# Reading a Helical Face: Antibody Swaps Against an Anti-Sigma Factor Antagonist

How does an antibody hold a surface that is mostly greasy but ringed with charge? The site here is built largely from helices. Leucine, isoleucine, valine and methionine side chains form its middle, while acids, an arginine and exposed backbone lie around them. A binder must cover the nonpolar part closely and still give the polar groups suitable partners.

The target is an anti-sigma factor antagonist from Planktothricoides, possibly one domain of the full protein. Proteins of this family help control which genes bacteria transcribe. The binder is an antibody Fv, with chains VH and VL.

Target: MYGTACVSAKEITVVQPSGPINAANAAAFRSELHWAVESAVDSPLLVDMQKVEFLDSAGLMVLVSALSRAQKVQRKFGLCSVDPAIKMIFELTQLERVFELYESRAAFEAAID

Starting design: VH: QVKLVESGGGVVQPGRSLRLSCEASGFTLEIFLLHWVRQAPGKGLEWVAVIHVVINETYYADSVKGRFTISRDNSKNTVFMQMDSLRAEDTAVYYCHRLEPEGRRLRFYWGQGTLVTVSS VL: DIQMTQSPSTLSASVGDRVTITCRASQSNSNWYAWYQQKAGKAPKLLIYKASNLQSGVPSRFSGSGSETDFTLTISSLQPDDVATYYCQQRRGFILTFGQGTKVEIK

A model of the two together, with the target as the first chain:
Amino acid sequence: MYGTACVSAKEITVVQPSGPINAANAAAFRSELHWAVESAVDSPLLVDMQKVEFLDSAGLMVLVSALSRAQKVQRKFGLCSVDPAIKMIFELTQLERVFELYESRAAFEAAID
Amino acid sequence: QVKLVESGGGVVQPGRSLRLSCEASGFTLEIFLLHWVRQAPGKGLEWVAVIHVVINETYYADSVKGRFTISRDNSKNTVFMQMDSLRAEDTAVYYCHRLEPEGRRLRFYWGQGTLVTVSS
Amino acid sequence: DIQMTQSPSTLSASVGDRVTITCRASQSNSNWYAWYQQKAGKAPKLLIYKASNLQSGVPSRFSGSGSETDFTLTISSLQPDDVATYYCQQRRGFILTFGQGTKVEIK
């Protein structure tokens, strides 16, 4: 189980994957994240990366696919609590210019108000 | 297991064209970000161009802008660089260069290079 | 356009010497600096990324430092295997700019 989506008191959908996101589990994570993006109400979507320990190209493409879909339906999409080693991956691949990265869930919530 | 292989180099006269290929093997995924870097004989490294597959954008050094075009094969891990209106100063070994996320690290890959010689 | 100037152009030192190569950018970097090693006939190899981060598999005698426009690559104790040409590189957005290179030789 890669995470649990829930709707918060501020009507935010949160998905919190845990452990590695890699080629071995990318399909399952893609299915869960894709469902969260498409089945949601008009709420913003936050992927809480606090428990993500490893990320490879397959995992990155899942996140990119979710972002692309969220943009098509004009849904706010953010990532938060990215571990410094994983954040370096975003910086060096220049994906920090594509994703909205927040220090925390609270920071994401503040930005949508 | 990731390997980058350039091909398409050769000897051509000024004003002619060549198409370089950079093929990545050991992946099942599309190329994220790939640079072309060249090195004239006995000279230093010079950045030439980049494609960022995620945002579908390309950028070029001023020395090649308007003459070189980078593109990719949507069905394979192959990036192309079409080089038109070649000049003697384009003579160089051309490398493709790619970053690859690997867990908590990045790997930096370079191909072996392909030689382009532009001479009359 | 950003220019990267390395100093010195050529450096001769003895085995065991501390070696320092400097790189100066013509404008302040808002992003990313790297150092590469290139041995004759081979593709470049990354040593240092984001100014001071040592790439996996690179010997610990290599280190990087600096900020804004001035950056340094240091080899704490030069070894015969370190004979190569070294390049600094700045990234600004998607554009890369390389220094002209420093050739390191053993006396």

Residues are numbered sequentially along each chain, not by an antibody scheme. Structures and binding changes alike are computed: a model predicts each interface, and a calculation on it estimates the effect, with nothing measured. Each mutant is compared with the template, the best design so far, and replaces it only if predicted to bind better.

## VH Leu99→Ile / Pro101→Ile

What happens when two CDR-H3 residues of the starting template both become isoleucine?

Prediction: The effect is negative, and the template stays. VH Leu99 packs against target Leu92, which Ile99 hardly reaches. Pro101 sits against target Asp56, Leu60 and Ile89; Ile101 covers Ile89 and Thr93, and its backbone hydrogen-bonds to Ser57. The weaker hold on Leu92 may outweigh that gain, but the swaps are not separated.

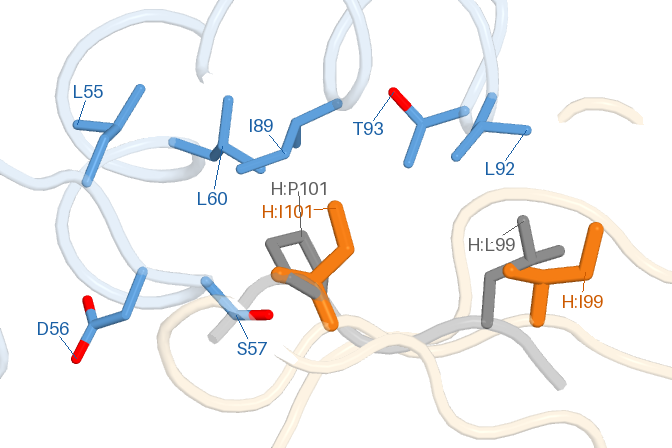
Close-up of VH Leu99→Ile/Pro101→Ile, old side chains gray and new ones orange, with target Leu55, Asp56, Ser57, Leu60, Ile89, Leu92 and Thr93 in blue. In every panel, a dashed line is a polar contact in that particular model; the description keeps to bonds found in a majority of the models.

## VH Leu29→Asn / Glu57→Phe, VL Phe94→Ala

How does the template respond to swaps in CDR-H1, CDR-H2 and CDR-L3 together?

Prediction: This mutant is disfavored by the calculation, so nothing carries forward. VH Asn29 still lies against target Ser57 and Ala58, as Leu29 does, and residue 57 makes no steady contact either way. VL Phe94 covers target Gln94 and Arg97, whereas Ala94 only grazes Gln94. VH His52 gains contact with Gln94, and VL Arg91 with Leu92. These mixed changes do not show which swap is responsible.

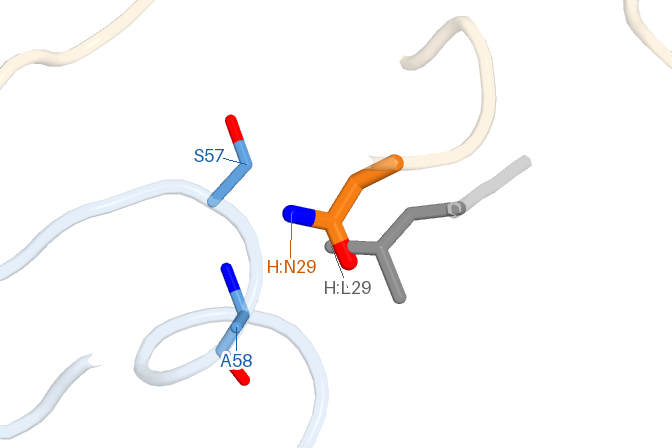
Close-up of VH Leu29→Asn with target Ser57 and Ala58.

## VH Ile55→Trp / Leu99→Ala, VL Trp32→Ser

What if CDR-H2 gains a large aromatic while CDR-H3 and CDR-L1 receive small residues?

Prediction: The mutant is predicted to impair binding severely, and the template is kept. In the template, VH Ile55 packs on target Val98, while VH Leu99 and VL Trp32 both cover Leu92. The model finds no dependable arrangement for the mutant, so its new contacts cannot be read. A likely factor is that alanine and serine offer little surface to Leu92.

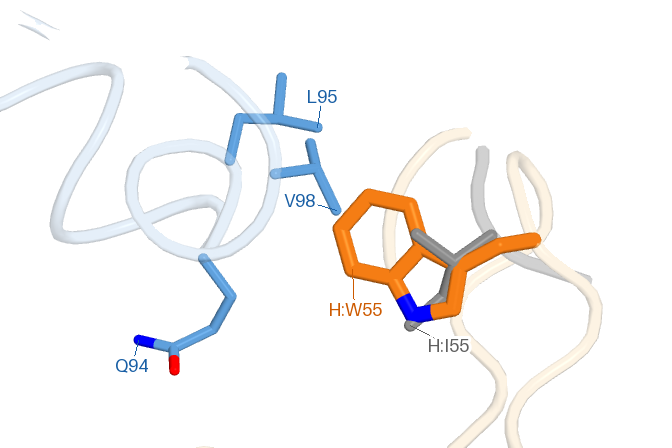
Close-up of VH Ile55→Trp with target Gln94, Leu95 and Val98.

## VH Pro101→Lys / Leu106→Asn, VL Phe94→Gln

Can three CDR-H3 and CDR-L3 positions take polar or charged side chains?

Prediction: Predicted affinity decreases by a large margin, leaving the template unchanged. VH Pro101 covers target Asp56, Leu60 and Ile89, VH Leu106 covers Ile89 and Leu92, and VL Phe94 covers Gln94 and Arg97. No trustworthy pose emerges for the replacements. Lysine and asparagine are probably poor company for the nonpolar Ile89 and Leu92, though the three swaps share the result.

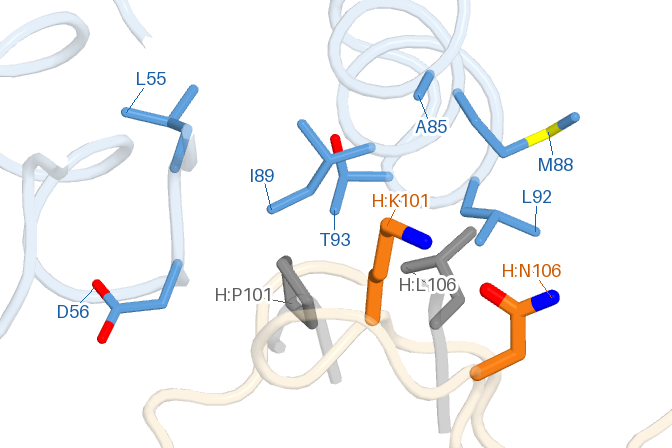
Close-up of VH Pro101→Lys/Leu106→Asn with target Leu55, Asp56, Ala85, Met88, Ile89, Leu92 and Thr93.

## VH Val54→Leu / Leu106→Phe, VL Arg91→Pro

What do larger nonpolar side chains in VH do when a VL arginine becomes proline?

Prediction: Binding is predicted to weaken, and the template holds. VH Leu54 keeps target Val64 but loses Leu95. Phe106 adds Met88 to its contacts with Ile89 and Leu92. VL Arg91 packs on Gln94, and its side chain hydrogen-bonds to the backbone of Glu91 and Leu92; Pro91 makes no steady contact. Elsewhere, VH Glu30 gains Met61, but VH Leu29 loses Ser57, VH Phe32 loses Met61 and VL Tyr49 loses Met88. Proline's inability to replace arginine's hydrogen bonds may contribute.

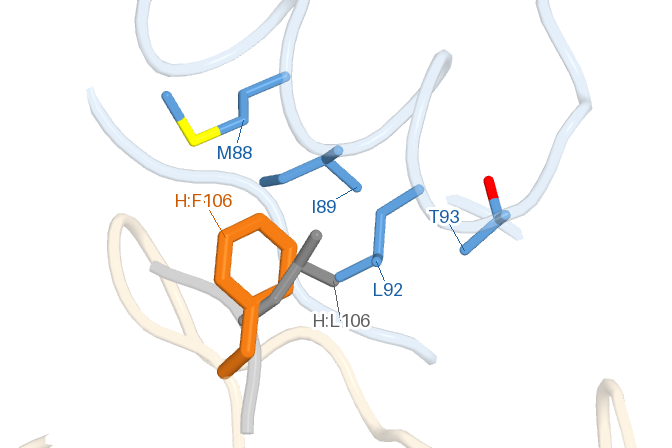
Close-up of VH Leu106→Phe with target Met88, Ile89, Leu92 and Thr93.

## VH Ile31→Pro / Pro101→Ile

What if proline enters CDR-H1 while isoleucine replaces the proline in CDR-H3?

Prediction: The mutant is predicted to improve binding, and both swaps enter the template. VH residue 31 has no steady contact before or after. Ile101 keeps target Asp56 and Ile89 but gives up Leu60, while its backbone gains hydrogen bonds to Ser57, one of them backbone to backbone. VH Leu29 also reaches Met61. Against this, VH Gly103 loses a backbone bond with Leu55, and VH Arg104 loses its salt bridge with Asp83 and its contact with Ala85. The new bonds to Ser57 may help, but Pro31's share is unknown.

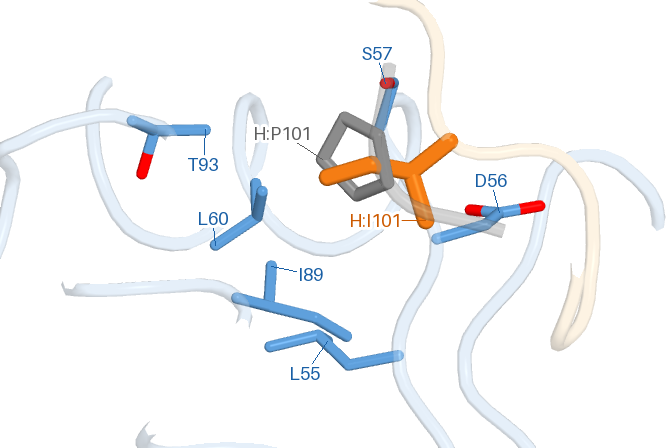
Close-up of VH Pro101→Ile with target Leu55, Asp56, Ser57, Leu60, Ile89 and Thr93.

## VH Leu29→Asn, VL Trp32→Tyr / Gly93→Lys

How does the updated template take one swap in CDR-H1 and two in the VL loops?

Prediction: The predicted effect is strongly negative, and none of the three is kept. In the template, VH Leu29 packs on target Ser57, Ala58 and Met61. VL Trp32 covers Met88 and Leu92 and hydrogen-bonds to Glu91, while VL Gly93 just brushes Gln94. The mutant's pose is too uncertain to interpret, so the contacts do not explain the size of the drop.

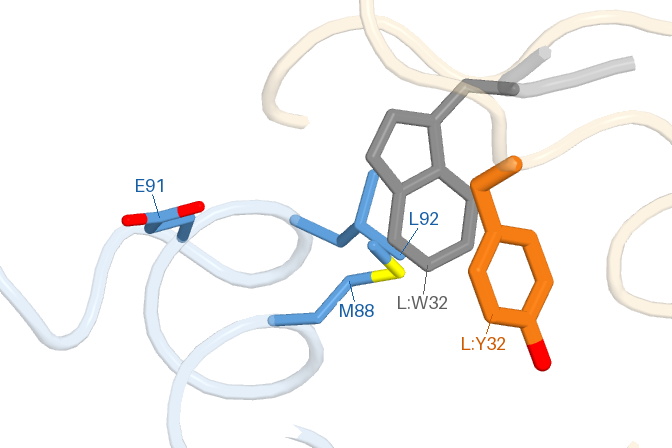
Close-up of VL Trp32→Tyr with target Met88, Glu91 and Leu92.

## VH Leu29→Phe / His52→Thr

What follows from a bulkier CDR-H1 residue and a shorter one in CDR-H2?

Prediction: The calculation disfavors this mutant heavily, so the template remains. VH Leu29 rests on target Ser57, Ala58 and Met61, and the side chain of VH His52 hydrogen-bonds to the backbone of Thr93. Neither replacement can be placed reliably. The shorter threonine may not reach Thr93's backbone, but the phenylalanine could equally matter.

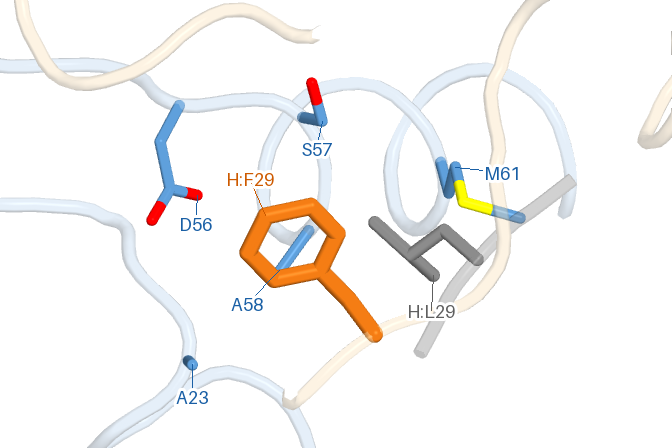
Close-up of VH Leu29→Phe with target Ala23, Asp56, Ser57, Ala58 and Met61.

## VH Ile55→Val / Arg104→Lys, VL Phe94→Leu

Do three conservative-looking swaps, spread over CDR-H2, CDR-H3 and CDR-L3, leave binding alone?

Prediction: Not according to the model: predicted affinity decreases, and the template stands. VH Ile55 lightly touches target Arg97 and Val98, while Val55 makes no steady contact. VH Arg104 packs on Phe54; Lys104 instead forms a salt bridge with Asp83 and packs on Ala85. VL Leu94 exchanges Arg97 for Thr93 while keeping Gln94, and VL Lys50 loses Met88. Valine's smaller side chain may give up useful reach, which the new salt bridge does not offset.

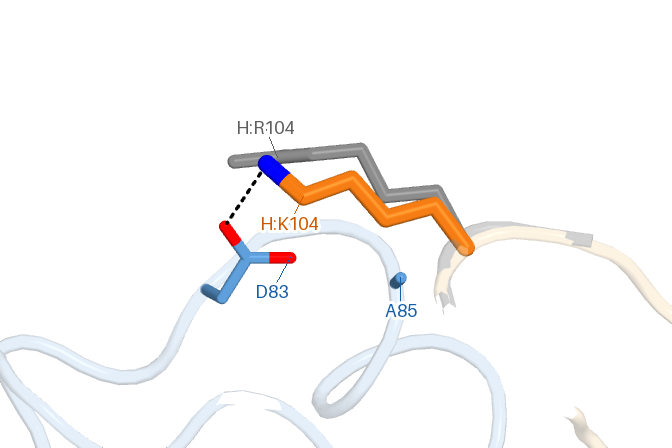
Close-up of VH Arg104→Lys with target Asp83 and Ala85, the old binder laid onto the new pose.

## VH Gly103→Thr / Leu106→Ile, VL Phe94→Ala

What if CDR-H3 gains a side chain at a glycine and reshapes a leucine, while CDR-L3 loses an aromatic?

Prediction: This combination is favored by the calculation, and all three swaps join the template. VH Gly103 only skims target Phe54, Leu55 and Asp56, whereas Thr103 packs on Phe54. Ile106 keeps Leu92. VL Ala94 gives up Phe94's packing on Gln94 and Arg97, yet VH His52 now covers Gln94, VH Ile55 covers Arg97 and VH Ile101 adds Thr93. Threonine's added surface may contribute, but no swap is isolated.

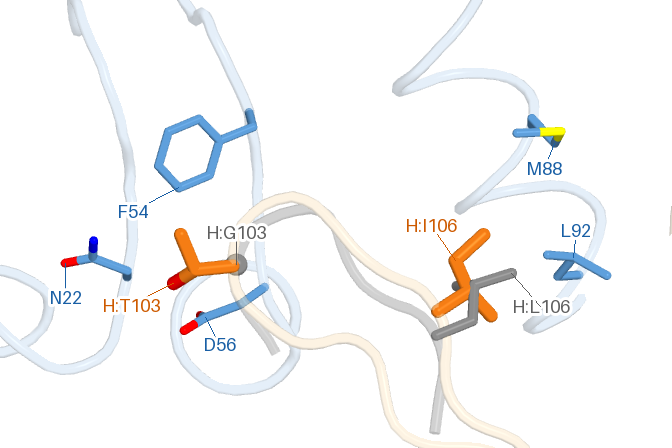
Close-up of VH Gly103→Thr/Leu106→Ile with target Asn22, Phe54, Asp56, Met88 and Leu92.

## VH Glu102→Asp, VL Trp32→Tyr / Gly93→Lys

How does the new template respond to a shorter acid in CDR-H3, with tyrosine and lysine in VL?

Prediction: The mutant is predicted to impair binding, and the template is retained. VH Asp102 packs on target Phe54 and Asp56, where Glu102 only grazes Asp56. VL Tyr32 keeps Met88, Glu91 and Leu92 and adds a hydrogen bond to Glu91; VL Lys93 still merely touches Gln94. VH Ile101 gains Leu92 but loses Asp56, and VH Thr103 gains packing and a backbone bond with Leu55. VH Leu99 loses Leu92, and VL Tyr49 loses Met88. This exchange offers no clear culprit.

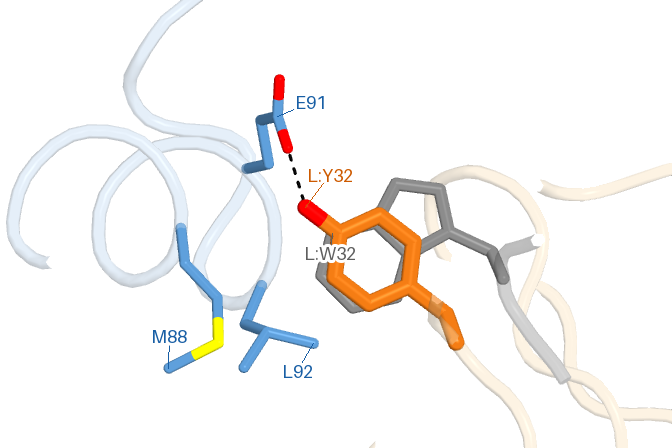
Close-up of VL Trp32→Tyr with target Met88, Glu91 and Leu92.

## VH Leu29→Asn, VL Gly93→Lys

Does a polar residue in CDR-H1, paired with a lysine in CDR-L3, shift the balance?

Prediction: Hardly at all; binding is predicted to stay about the same, and the template is not changed. VH Asn29 keeps target Ser57 and Ala58 but loses Met61, a contact that may therefore be worth little here. VL Lys93 brushes Gln94 just as Gly93 does, and VH Ile101 lets go of Thr93.

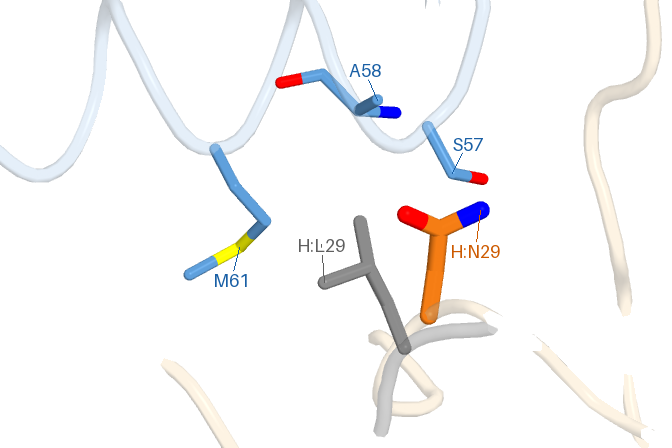
Close-up of VH Leu29→Asn with target Ser57, Ala58 and Met61.

## VH Val54→Ala / Ile101→Leu

What happens when one nonpolar side chain shrinks and another changes shape?

Prediction: The predicted effect is negative, so both swaps are dropped. VH Ala54 keeps target Val64 but loses Leu95. Leu101 retains Asp56, Ile89 and the backbone-to-backbone bond with Ser57, and packs on Ser57, but loses Thr93 and the other backbone hydrogen bond to Ser57. VH His52 also loses Gln94, and VH Ile55 loses Arg97. Alanine's smaller surface is one plausible cost.

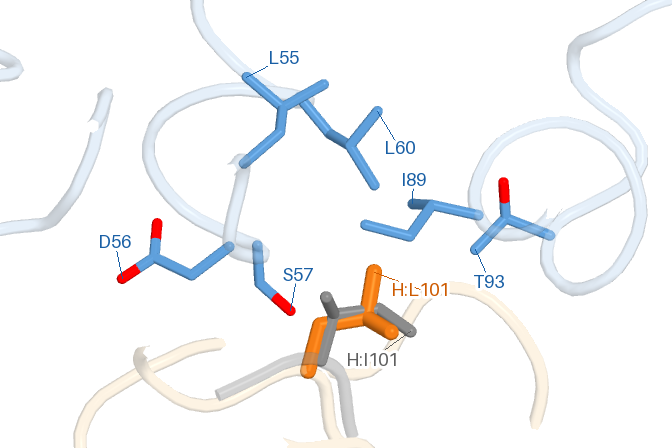
Close-up of VH Ile101→Leu with target Leu55, Asp56, Ser57, Leu60, Ile89 and Thr93.

## VH His52→Leu / Ile101→Ser, VL Arg91→Tyr

What if CDR-H2 trades a polar ring for leucine, CDR-H3 takes serine and CDR-L3 takes tyrosine?

Prediction: The mutant is predicted to diminish binding greatly, and the template survives. VH Leu52 still packs on target Gln94 but loses the side-chain hydrogen bond to Thr93's backbone. Ser101 keeps only Ile89, losing both bonds to Ser57, while VL Tyr91 covers Leu92 as Arg91 does. The whole pose shifts: VH Tyr59 bonds to Arg97 and VH Ile106 gains Met88, but VH Leu29 leaves Ser57 and Ala58, and VH Phe32 leaves Met61. Leucine's inability to hydrogen-bond through its side chain may be part of the cost.

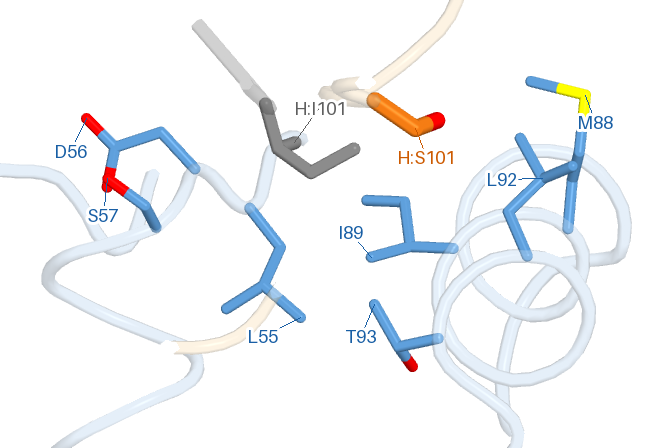
Close-up of VH Ile101→Ser with target Leu55, Asp56, Ser57, Met88, Ile89, Leu92 and Thr93.

## VH Phe32→Trp / Leu99→Gln

Can a larger aromatic in CDR-H1 accompany a polar residue in CDR-H3?

Prediction: Together they are disfavored, and the template continues. VH Trp32 keeps all of Phe32's contacts, with target Ser57, Leu60, Met61, Thr93 and Leu95, and adds Val64 and a hydrogen bond to Ser57. VH Gln99 loses Leu92, which VH Ile101 picks up while leaving Asp56. VH Glu102 packs on Phe54 but brings its negative charge near Asp56. VH Leu33 loses Thr93, and VH Ile55 loses Arg97. Polar glutamine is probably a poor match for Leu92.

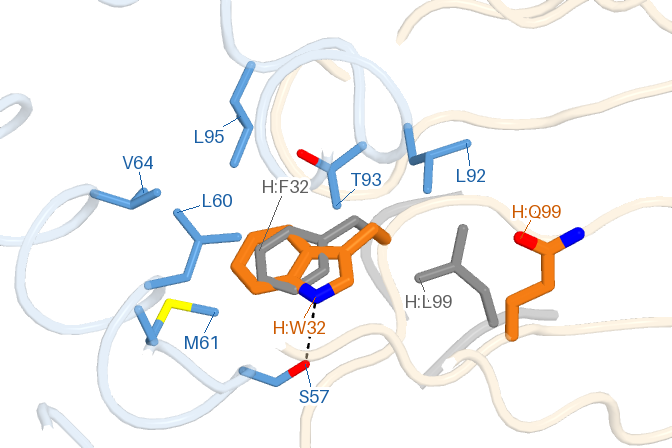
Close-up of VH Phe32→Trp/Leu99→Gln with target Ser57, Leu60, Met61, Val64, Leu92, Thr93 and Leu95.

## VH Tyr59→Trp / Glu102→Asp, VL Trp32→Tyr

What is the net effect of two aromatic exchanges and a shortened acid?

Prediction: Almost none: the calculation places the mutant level with the template, which stays. VH Trp59 packs on target Arg97, which Tyr59 only brushes, and VH Asp102 packs on Phe54 and Asp56. VL Tyr32 keeps Met88 and Leu92 and hydrogen-bonds to Glu91. VH Ile101 gains Leu92, and VH Thr103 gains backbone and side-chain hydrogen bonds to Leu55's backbone. VH His52 loses Gln94, VH Ile55 loses Arg97 and VH Leu99 loses Leu92. Gains and losses may simply cancel.

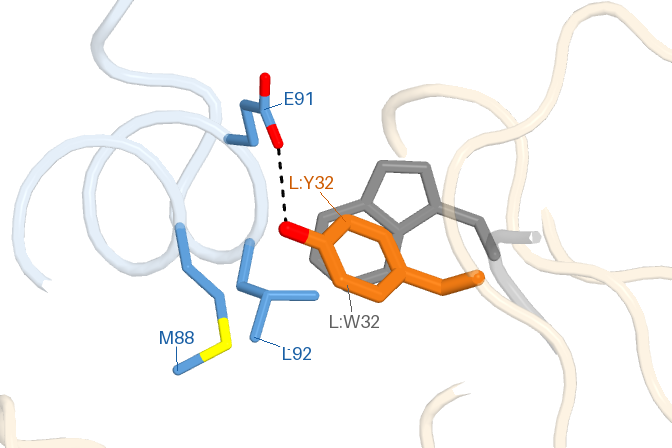
Close-up of VL Trp32→Tyr with target Met88, Glu91 and Leu92.

## VH Phe32→Asp / Ile106→Val

What if an acid replaces the CDR-H1 aromatic while CDR-H3 loses a little bulk?

Prediction: Predicted affinity falls sharply, and neither swap is kept. VH Asp32 only skims target Ser57 and Thr93, giving up Phe32's packing on Leu60, Met61 and Leu95. Val106 keeps Leu92. VH Pro31 picks up Leu60 and Met61, and VH Glu102 gains Phe54, but VH Leu29 loses Ser57 and Ala58, and VH Leu33 loses Thr93. A small, charged side chain is likely a poor substitute for phenylalanine on this nonpolar patch.

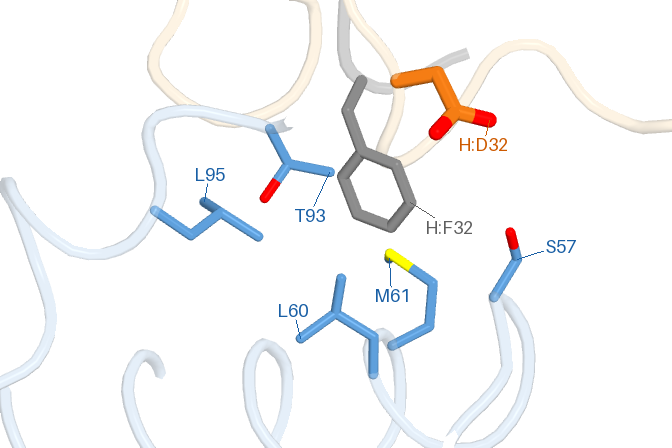
Close-up of VH Phe32→Asp with target Ser57, Leu60, Met61, Thr93 and Leu95.

## VH Phe32→Leu / Val54→Tyr

Can the aromatic ring move, in effect, from CDR-H1 to CDR-H2?

Prediction: The model strongly disfavors it, and the template is unchanged. VH Leu32 keeps only target Thr93 of Phe32's contacts. VH Tyr54 gains Met61 and keeps Val64 but loses Leu95. VL Gly93 gains a backbone hydrogen bond to Gln94, while VH Ile55 loses Arg97. Leucine is smaller and lacks the aromatic ring, so it may cover too little of the patch.

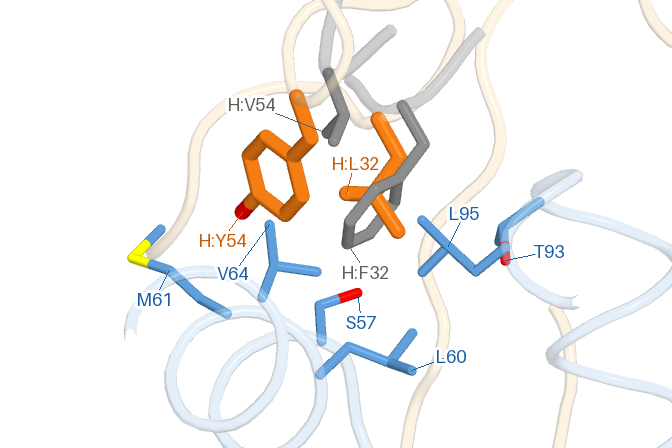
Close-up of VH Phe32→Leu/Val54→Tyr with target Ser57, Leu60, Met61, Val64, Thr93 and Leu95.

## The Design That Remains

The overall best is the template carrying VH Ile31→Pro/Pro101→Ile/Gly103→Thr/Leu106→Ile and VL Phe94→Ala. It is predicted to bind far better than the starting design, with moderate confidence in its modelled interface.

Final design: VH: QVKLVESGGGVVQPGRSLRLSCEASGFTLEPFLLHWVRQAPGKGLEWVAVIHVVINETYYADSVKGRFTISRDNSKNTVFMQMDSLRAEDTAVYYCHRLEIETRRIRFYWGQGTLVTVSS VL: DIQMTQSPSTLSASVGDRVTITCRASQSNSNWYAWYQQKAGKAPKLLIYKASNLQSGVPSRFSGSGSETDFTLTISSLQPDDVATYYCQQRRGAILTFGQGTKVEIK

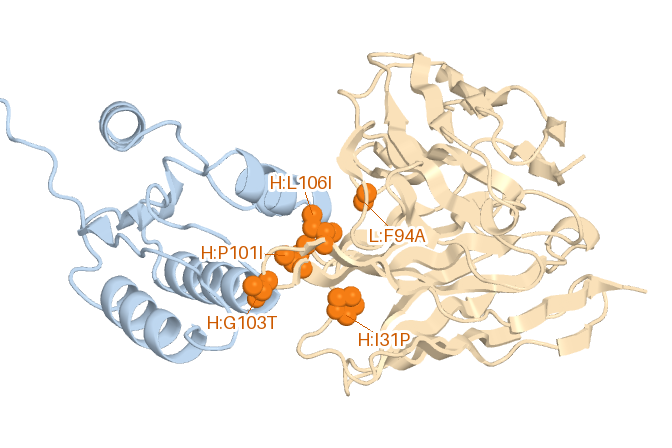
The whole final complex, target pale blue and binder pale orange, with the side chains that differ from the start as orange spheres.

## What This Target Wants From a Binder

The predictions favor a nonpolar core with a few well-placed polar contacts. VH Phe32 is central, spanning target Ser57, Leu60, Met61, Thr93 and Leu95. Aspartate and leucine there both appear in much weaker predicted mutants; tryptophan keeps the contacts, but its one mutant also carries Gln99 and is disfavored. VH Val54 suits Val64 and Leu95: leucine, alanine and tyrosine all lose Leu95 in losing mutants. VH Leu99 suits Leu92, with isoleucine, alanine and glutamine all in losing combinations.

At VH 101, isoleucine is favored in the final setting, joining nonpolar packing to backbone bonds with Ser57. Its failure beside Ile99 shows that context matters. VH 106 wants a nonpolar residue facing Leu92, and isoleucine serves in the final design.

Polar partners belong at particular places. VH His52 bonds to Thr93's backbone, and both threonine and leucine appear there in much weaker mutants. VH Glu57 and VL Lys50 are modelled in salt bridges with Arg97 and Glu91, though neither contact is tested on its own.

Other positions look more forgiving. VH Asn29 and VL Tyr32 each occur in a mutant predicted to match the template, but also in losing ones. VL Ala94 is acceptable in the final combination despite its slight contact.

What the predictions advise against is placing polar or charged side chains over the Leu60, Met61, Ile89 and Leu92 region, or trimming the residues that cover it. Because every mutant combines swaps, these remain leads for single-swap tests, not settled rules.